User: What surface does this nanobody cover on phosphotransferase system enzyme II? The target sequence may be just one domain.

Target: MKWISTITQVGKKAVDNKDGMVILFGEGANKDLEDVSVIQKFSAETPVSDFVFKRGDTLTVDGQTYVANYVGPMVESNMKALGHATLFFNRPVPKAPLANAVYFDPDVSQPLPTFKVDDDIVYEHI

Starting nanobody: DVQLQESGGGLVQAGGSLRLSCAASGSVSDFALMGWWRQAPGKEREFVARINVLGGTILADSVKGRFTISIDSAENTLALQMNRLKPEDTAVYYCFALGVRLYWGQGTQVTVSS

Structure prediction before any mutation:
């Protein structure tokens, strides 16, 4: 199953590519945080209400596919309600992971993604 | 539910310093971000600084070189060191934390007299 969103806004304070941490929100979910977030809009053909994302699932953005090592227990509900998750790229899963975070494989040979307005984010549950 | 409590606001002369603190009822390591926003009279709320769970910091251009944001894990607090304060820094300063949702403190007044 796939869910496709389009990046509609990238906050000026949203991305620190050195850290590999990105905060996602849906449109209008929180105007106060837009400057610190990447804003996404799910395609009507893949409505977020059906969203499922588990360990081993993939996110494709910026021409790269990233495999989830850990998916926090609040990710599905926050994605459905707010389009919200915290993404960590190229980071090991910590001892106490965040409840609404996804940690992708710590593969230093894989570049950190760039987020650009009008690019797609593809979520795939297998 | 997470509660945030700011302290350290007050009145200071231009060129002076203040240190704001934000105590969290939950562990500071449970938040993706913590930070500070401010609202001056008659203006919209504006970003001041944030620190992420990895220790990465971002500051607004208007405060770079003057303000420092930090987390003290042992004290379980967020801090904002504000140096070389200007009258333009006068505002209510709000602590925020992003966990499973966004939490805000009640704000602390900072007044910088010329």
């Amino acid at each position: 199953m796939k869910w496709i969103s389009t990046i509609t806004q990238v906050g000026k304070k949203a991305v620190d590519n050195k850290d590999g941490m990105v905060i996602l929100f849906g449109e209008g979910a929180n105007k106060d945080l837009e400057d610190v977030s990447v804003i996404q809009k799910f395609s009507a053909e893949t409505p977020v209400s059906d969203f499922v994302f588990k360990r081993g699932d993939t996110l494709t953005v910026d021409g790269q596919t990233y495999v989830a090592n850990y998916v926090g227990p609040m990710v599905e509900s926050n994605m459905k309600a707010l389009g919200h998750a915290t993404l960590f790229f190229n980071r090991p899963v910590p001892k106490a992971p965040l409840a609404n975070a996804v940690y992708f494989d710590p593969d230093v040979s894989q570049p950190l993604p760039t987020f650009k307005v009008d690019d797609d984010i593809v979520y795939e549950h297998i | 539910d997470v509660q945030l409590q700011e302290s350290g606001g007050g009145l200071v002369q231009a060129g002076g310093s203040l240190r704001l603190s934000c105590a969290a009822s939950g562990s500071v390591s449970d938040f993706a971000l913590m930070g500070w926003w401010r609202q001056a009279p008659g203006k919209e709320r504006e970003f001041v600084a944030r620190i992420n769970v990895l220790g990465g910091t971002i500051l607004a251009d208007s405060v770079k070189g003057r303000f420092t944001i930090s987390i003290d894990s042992a004290e379980n607090t967020l801090a904002l060191q504000m140096n070389r304060l200007k009258p333009e820094d006068t505002a209510v300063y709000y602590c925020f934390a992003l966990g499973v949702r966004l939490y805000w403190g009640q704000g602390t007044q900072v007044t910088v007299s010329s």

Expert: It covers a largely hydrophobic patch of strands, made of target Met21, Ile23, Phe25, Thr86 and Phe88. Around it lie the target's helical Asp32, Leu33 and Met74 and loops bearing Lys13, Asp16, Asp19 and Arg91. Numbering is sequential along each chain, not an antibody scheme. All structures and outcomes here are computed predictions, with no assay behind them.

User: What happens with binder leucine 54 to glutamate and valine 100 to phenylalanine?

Expert: Computed binding goes down sharply. In CDR2, Glu54 forms a salt bridge with target Arg91 but gives up leucine's contacts with Asp19 and Phe88. In CDR3, Phe100 keeps valine's contacts with target Met74 and Asn78. Placing an acid near target Asp19 may be costly, though either substitution could be responsible.

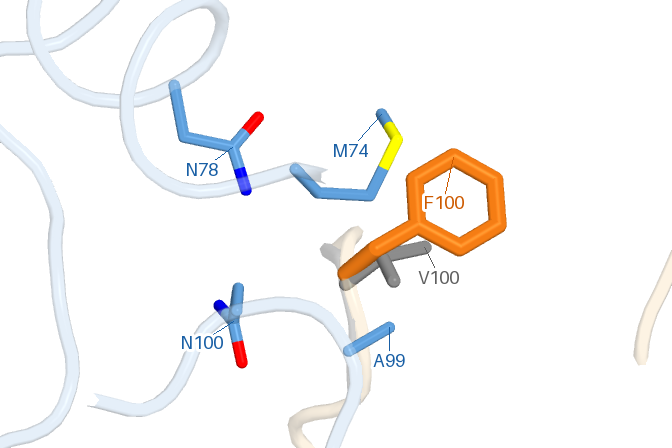
Valine 100 to phenylalanine near target Met74 and Asn78, with the old side chain gray, the new one orange and target residues blue. The close-ups each come from a single predicted structure, whose polar contacts are dashed; the text goes by what most predictions agree on, which may be fewer bonds.

User: Asparagine 52 to arginine, with leucine 98 to tyrosine?

Expert: This candidate is strongly disfavored by the calculation. Binder Asn52 hydrogen-bonds to target Asp19, while binder Leu98 nestles against target Ile23, Phe25, Leu33 and His84. The larger replacements may not fit, but their placement is too uncertain to tell.

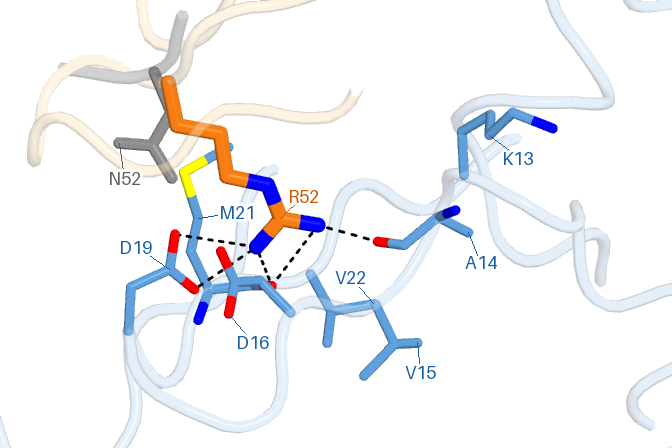
Asparagine 52 to arginine near target Asp16, Asp19 and Met21.

User: Leucine 54 to asparagine, with leucine 59 to isoleucine?

Expert: It underperforms the starting design in silico. Asn54 only grazes target Asp19, Phe88 and Arg91, where leucine rests against them, and position 59 stays marginal to target Lys13. A polar amide may suit the Phe88 surface poorly.

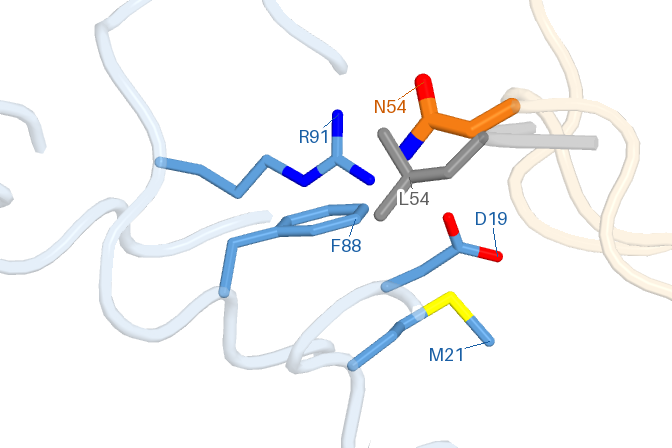
Leucine 54 to asparagine near target Asp19, Phe88 and Arg91.

User: Valine 53 to isoleucine, with arginine 101 to aspartate?

Expert: Computed binding goes up, making this the current lead. Ile53 keeps valine's contact with target Phe88 and also reaches target Leu98, plausibly covering more hydrophobic surface. Position 101 has no lasting contact either way, but its charge reversal could contribute.

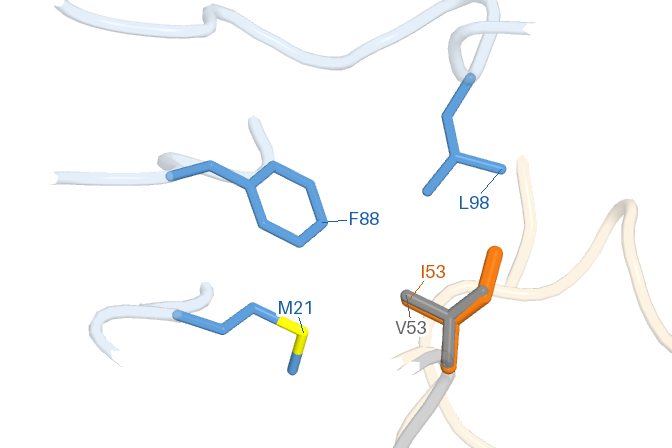
Valine 53 to isoleucine near target Phe88 and Leu98.

User: Phenylalanine 31 to leucine, with glycine 56 to serine?

Expert: The pair is expected to help, and both join the current lead. Glycine hardly reaches target Asp19, whereas Ser56 sits against it and forms a hydrogen bond, as suits a hydroxyl beside a carboxylate. Position 31, in CDR1, only brushes target Leu98 before and after, so serine offers the more visible explanation.

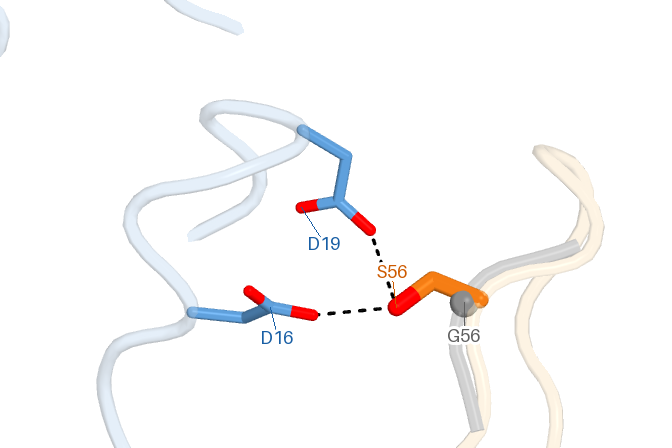
Glycine 56 to serine near target Asp16 and Asp19.

User: Isoleucine 53 to histidine, with leucine 54 to glutamine?

Expert: The result is inferior by the score. His53 still meets target Phe88 and Leu98, while Gln54 trades leucine's packing for a hydrogen bond to target Arg91. Both add polarity beside a hydrophobic surface, which may explain the decline.

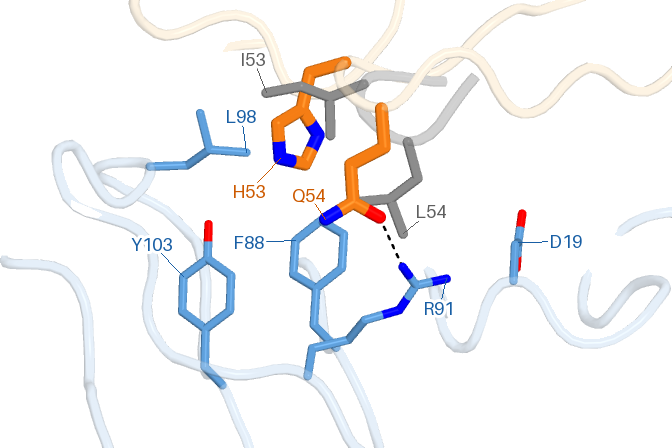
Isoleucine 53 to histidine and leucine 54 to glutamine near target Phe88, Arg91 and Leu98.

User: Leucine 31 to threonine, with serine 56 to alanine?

Expert: Computed binding goes down steeply. Ala56 still touches target Asp19 but cannot hydrogen-bond through its side chain, and Thr31 remains peripheral. This fits a useful role for the hydroxyl, although binder Trp37 also loses contacts with target Asp32 and Leu33.

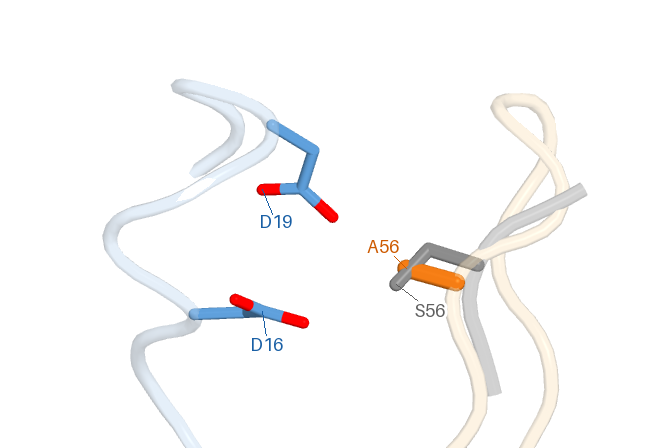
Serine 56 to alanine near target Asp16 and Asp19.

User: Leucine 31 to histidine, with asparagine 52 to tyrosine?

Expert: These are expected to hurt. Tyr52 keeps asparagine's contact with target Met21 but loses the hydrogen bond to Asp19, while His31 stays at the margin. A compact polar residue probably fits position 52 better.

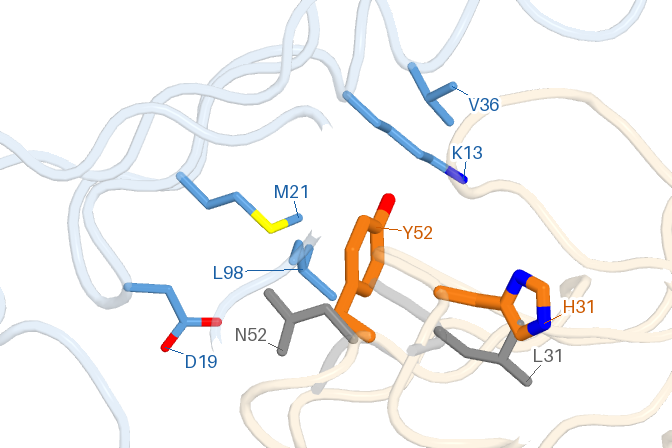
Leucine 31 to histidine and asparagine 52 to tyrosine near target Asp19, Met21 and Leu98.

User: Serine 29 to aspartate, with isoleucine 58 to alanine?

Expert: This candidate outperforms the current lead in silico and replaces it. Ala58 stays against target Lys13 but no longer touches Asp16, and binder Arg50 and Leu59 gain hydrogen bonds to Lys13. The smaller side chain may let CDR2 settle closer. Asp29, like serine, only skims target Leu98, so its share is unclear.

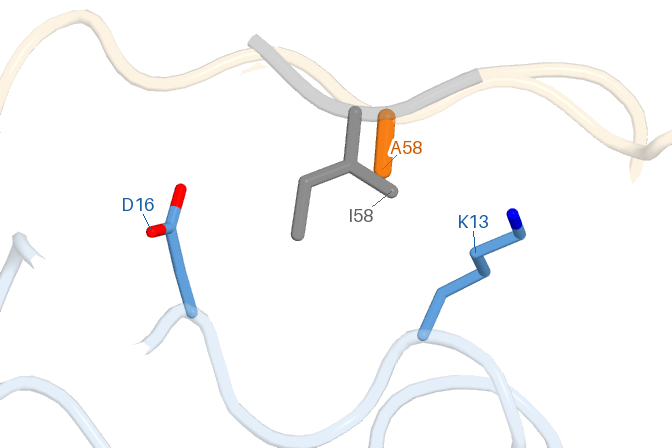
Isoleucine 58 to alanine near target Lys13 and Asp16.

User: Arginine 50 to leucine, with valine 100 to leucine?

Expert: The calculation disfavors them. Leu50 touches target Val36 but cannot make arginine's hydrogen bond to the Lys13 backbone. Leu100 leaves target Met74 and scarcely reaches Ala99. Either loss could matter.

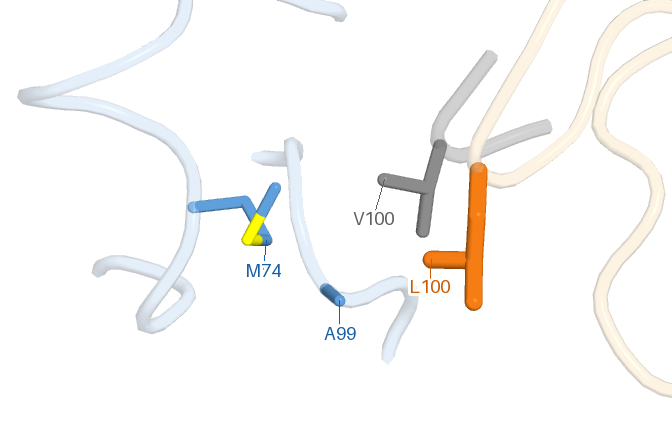
Valine 100 to leucine near target Met74 and Ala99.

User: Alanine 32 to tyrosine, with isoleucine 53 to histidine?

Expert: They underperform badly in silico. Tyr32 turns alanine's faint contacts into packing against target Thr86 and Leu98, with a hydrogen bond to Thr86. However, His53 loses target Leu98, and binder Asp30, Leu33 and Arg50 lose contacts too. The bulky tyrosine may displace its neighbors.

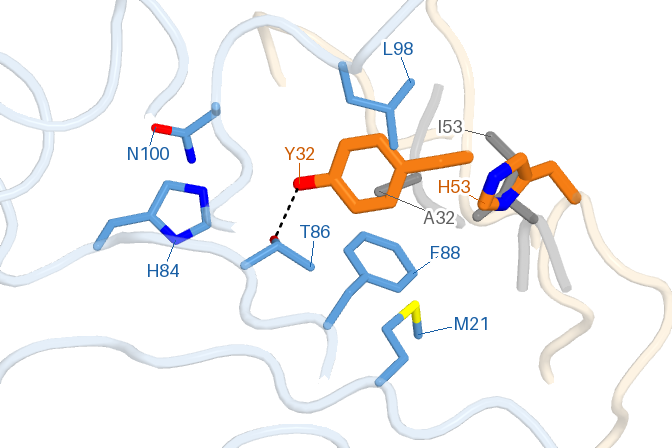
Alanine 32 to tyrosine and isoleucine 53 to histidine near target Thr86, Phe88 and Leu98.

User: Leucine 33 to serine, with arginine 50 to tryptophan?

Expert: The pair is far inferior by the score. Ser33 largely gives up leucine's contact with target Ile23. Trp50 lies against target Ile23 and Val36 but forfeits the bond to the Lys13 backbone. Its added hydrophobic contact apparently cannot compensate.

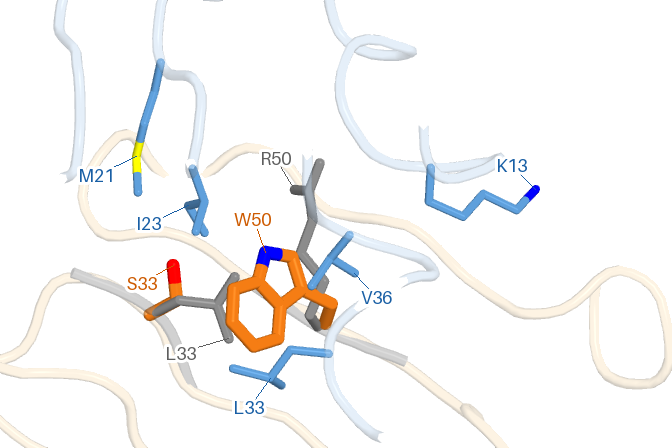
Leucine 33 to serine and arginine 50 to tryptophan near target Lys13, Ile23 and Val36.

User: Leucine 59 to methionine, with leucine 102 to glutamine?

Expert: Computed binding is about unchanged, so the current lead stays. Met59 loses the backbone hydrogen bond to target Lys13, while Gln102 keeps leucine's contact with target Asn30 and adds a hydrogen bond. These effects may cancel.

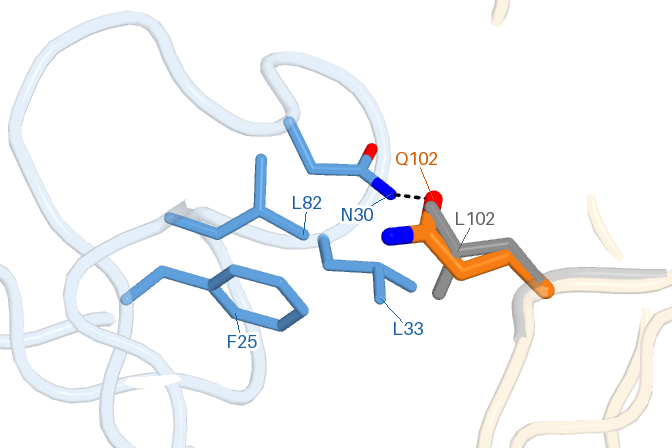
Leucine 102 to glutamine near target Asn30 and Leu33.

User: Valine 100 to leucine, with leucine 102 to aspartate?

Expert: The calculation has no real preference, and neither is kept. Here Leu100 retains target Met74 and adds Asn100, while position 102 shifts from target Asn30 to Leu33. Since Leu100 can be tolerated, the earlier decline may owe more to losing binder Arg50.

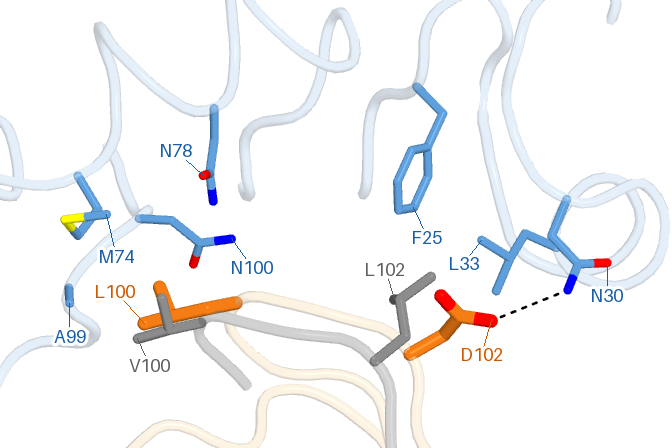
Valine 100 to leucine and leucine 102 to aspartate near target Asn30, Leu33, Met74 and Asn100.

User: Leucine 54 to tryptophan, with phenylalanine 96 to tyrosine?

Expert: These are expected to hurt considerably. Trp54 still meets target Asp19, Phe88 and Arg91, and Tyr96 in CDR3 still meets target Leu33. Binder Ile53 loses target Leu98 and binder Leu102 loses Asn30, perhaps through crowding, but the contacts hardly explain so large a drop.

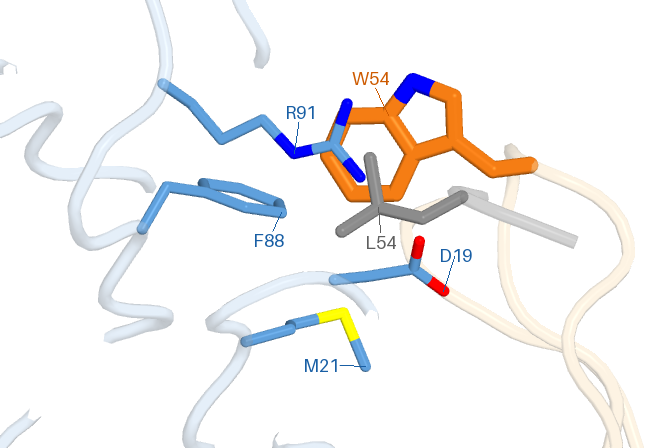
Leucine 54 to tryptophan near target Asp19, Phe88 and Arg91.

User: Leucine 31 to isoleucine, with leucine 54 to glycine?

Expert: They perform about evenly with the current lead in silico and are not adopted. Ile31 stays peripheral, Gly54 abandons leucine's contacts, and binder Ser56 loses its bond to target Asp19. A new salt bridge from binder Arg50 to target Asp16 may compensate. Packing at position 54 thus appears dispensable here.

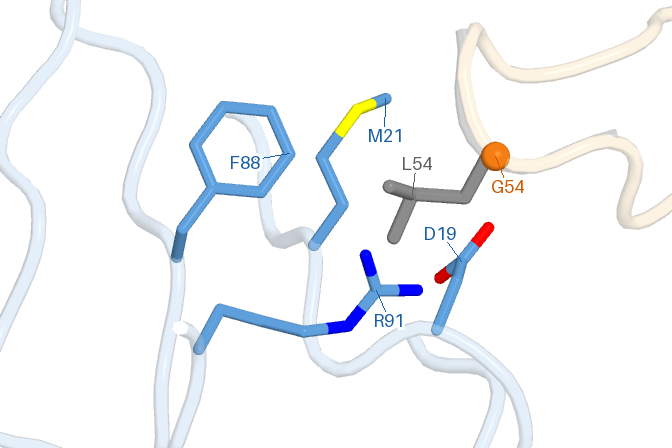
Leucine 54 to glycine near target Asp19, Phe88 and Arg91.

User: Aspartate 29 to glutamate, with leucine 54 to phenylalanine?

Expert: Computed binding holds roughly level, leaving the current lead in place. Glu29 remains marginal, while Phe54 keeps leucine's contacts and adds target Met21. The position seems to accept a moderate ring without rewarding it.

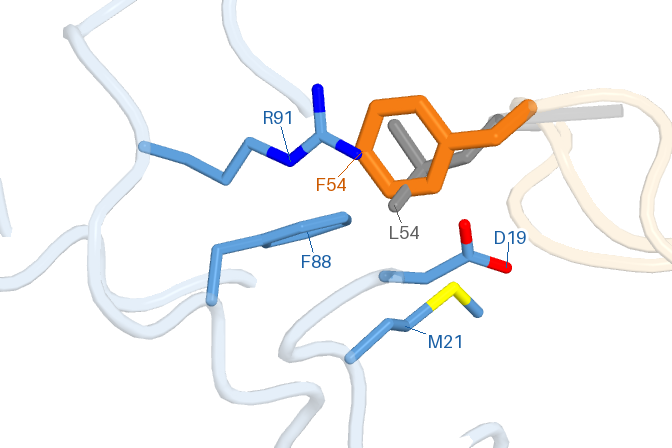
Leucine 54 to phenylalanine near target Met21, Phe88 and Arg91.

User: Alanine 32 to threonine, with valine 100 to isoleucine?

Expert: This candidate is disfavored by the calculation. Thr32 makes firmer contact with target Leu98 than alanine does, but Ile100 loses target Met74, and binder Leu98 loses target His84. The extra bulk may shift CDR3.

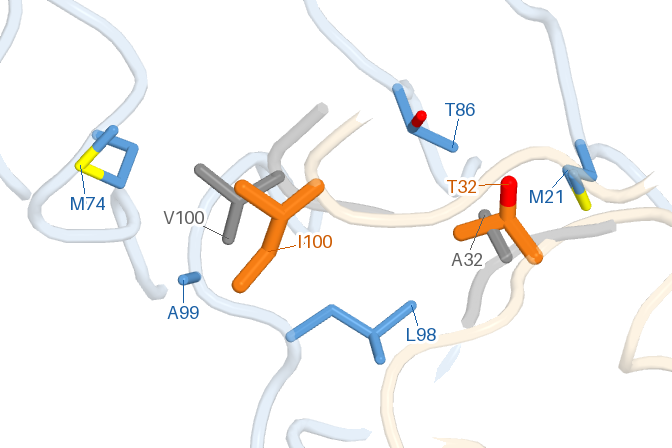
Alanine 32 to threonine and valine 100 to isoleucine near target Met74, Thr86 and Leu98.

User: Which design is best overall?

Expert: The one combining binder Asp29, Leu31, Ile53, Ser56, Ala58 and Asp101. It far outperforms the start in silico, with a confidently predicted interface.

Final nanobody: DVQLQESGGGLVQAGGSLRLSCAASGSVDDLALMGWWRQAPGKEREFVARINILGSTALADSVKGRFTISIDSAENTLALQMNRLKPEDTAVYYCFALGVDLYWGQGTQVTVSS

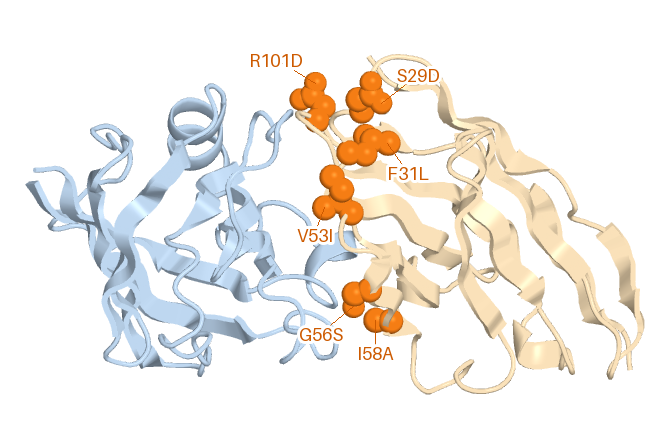
The whole final complex, with the target pale blue, the binder pale orange and side chains that differ from the start as orange spheres.

User: What does this target want from a binder?

Expert: The predictions favor hydrophobic side chains over the strands: binder Leu33 and Leu98 on target Ile23, and Ile53 on Phe88. Nearby, binder Val100 rests on target Met74. Along the charged loop, they favor compact polar Asn52 and Ser56 at target Asp19, Arg50 bonding to the Lys13 backbone, and a small residue at 58. The framework also carries the modelled interface, with binder Trp37, Arg45 and Trp104 around target Asp32, Phe47 on Val36, and salt bridges from Glu44 to target Lys31 and Asp61 to target Lys13.

Binder position 54 tolerates glycine or phenylalanine as well as leucine, and 102 accepts polar residues. The predictions argue against polar residues or tryptophan at 54, histidine at 53, larger side chains at 32 and 52, and removing Arg50 or the Ser56 hydroxyl. Because every substitution comes paired with another, these preferences remain inferences.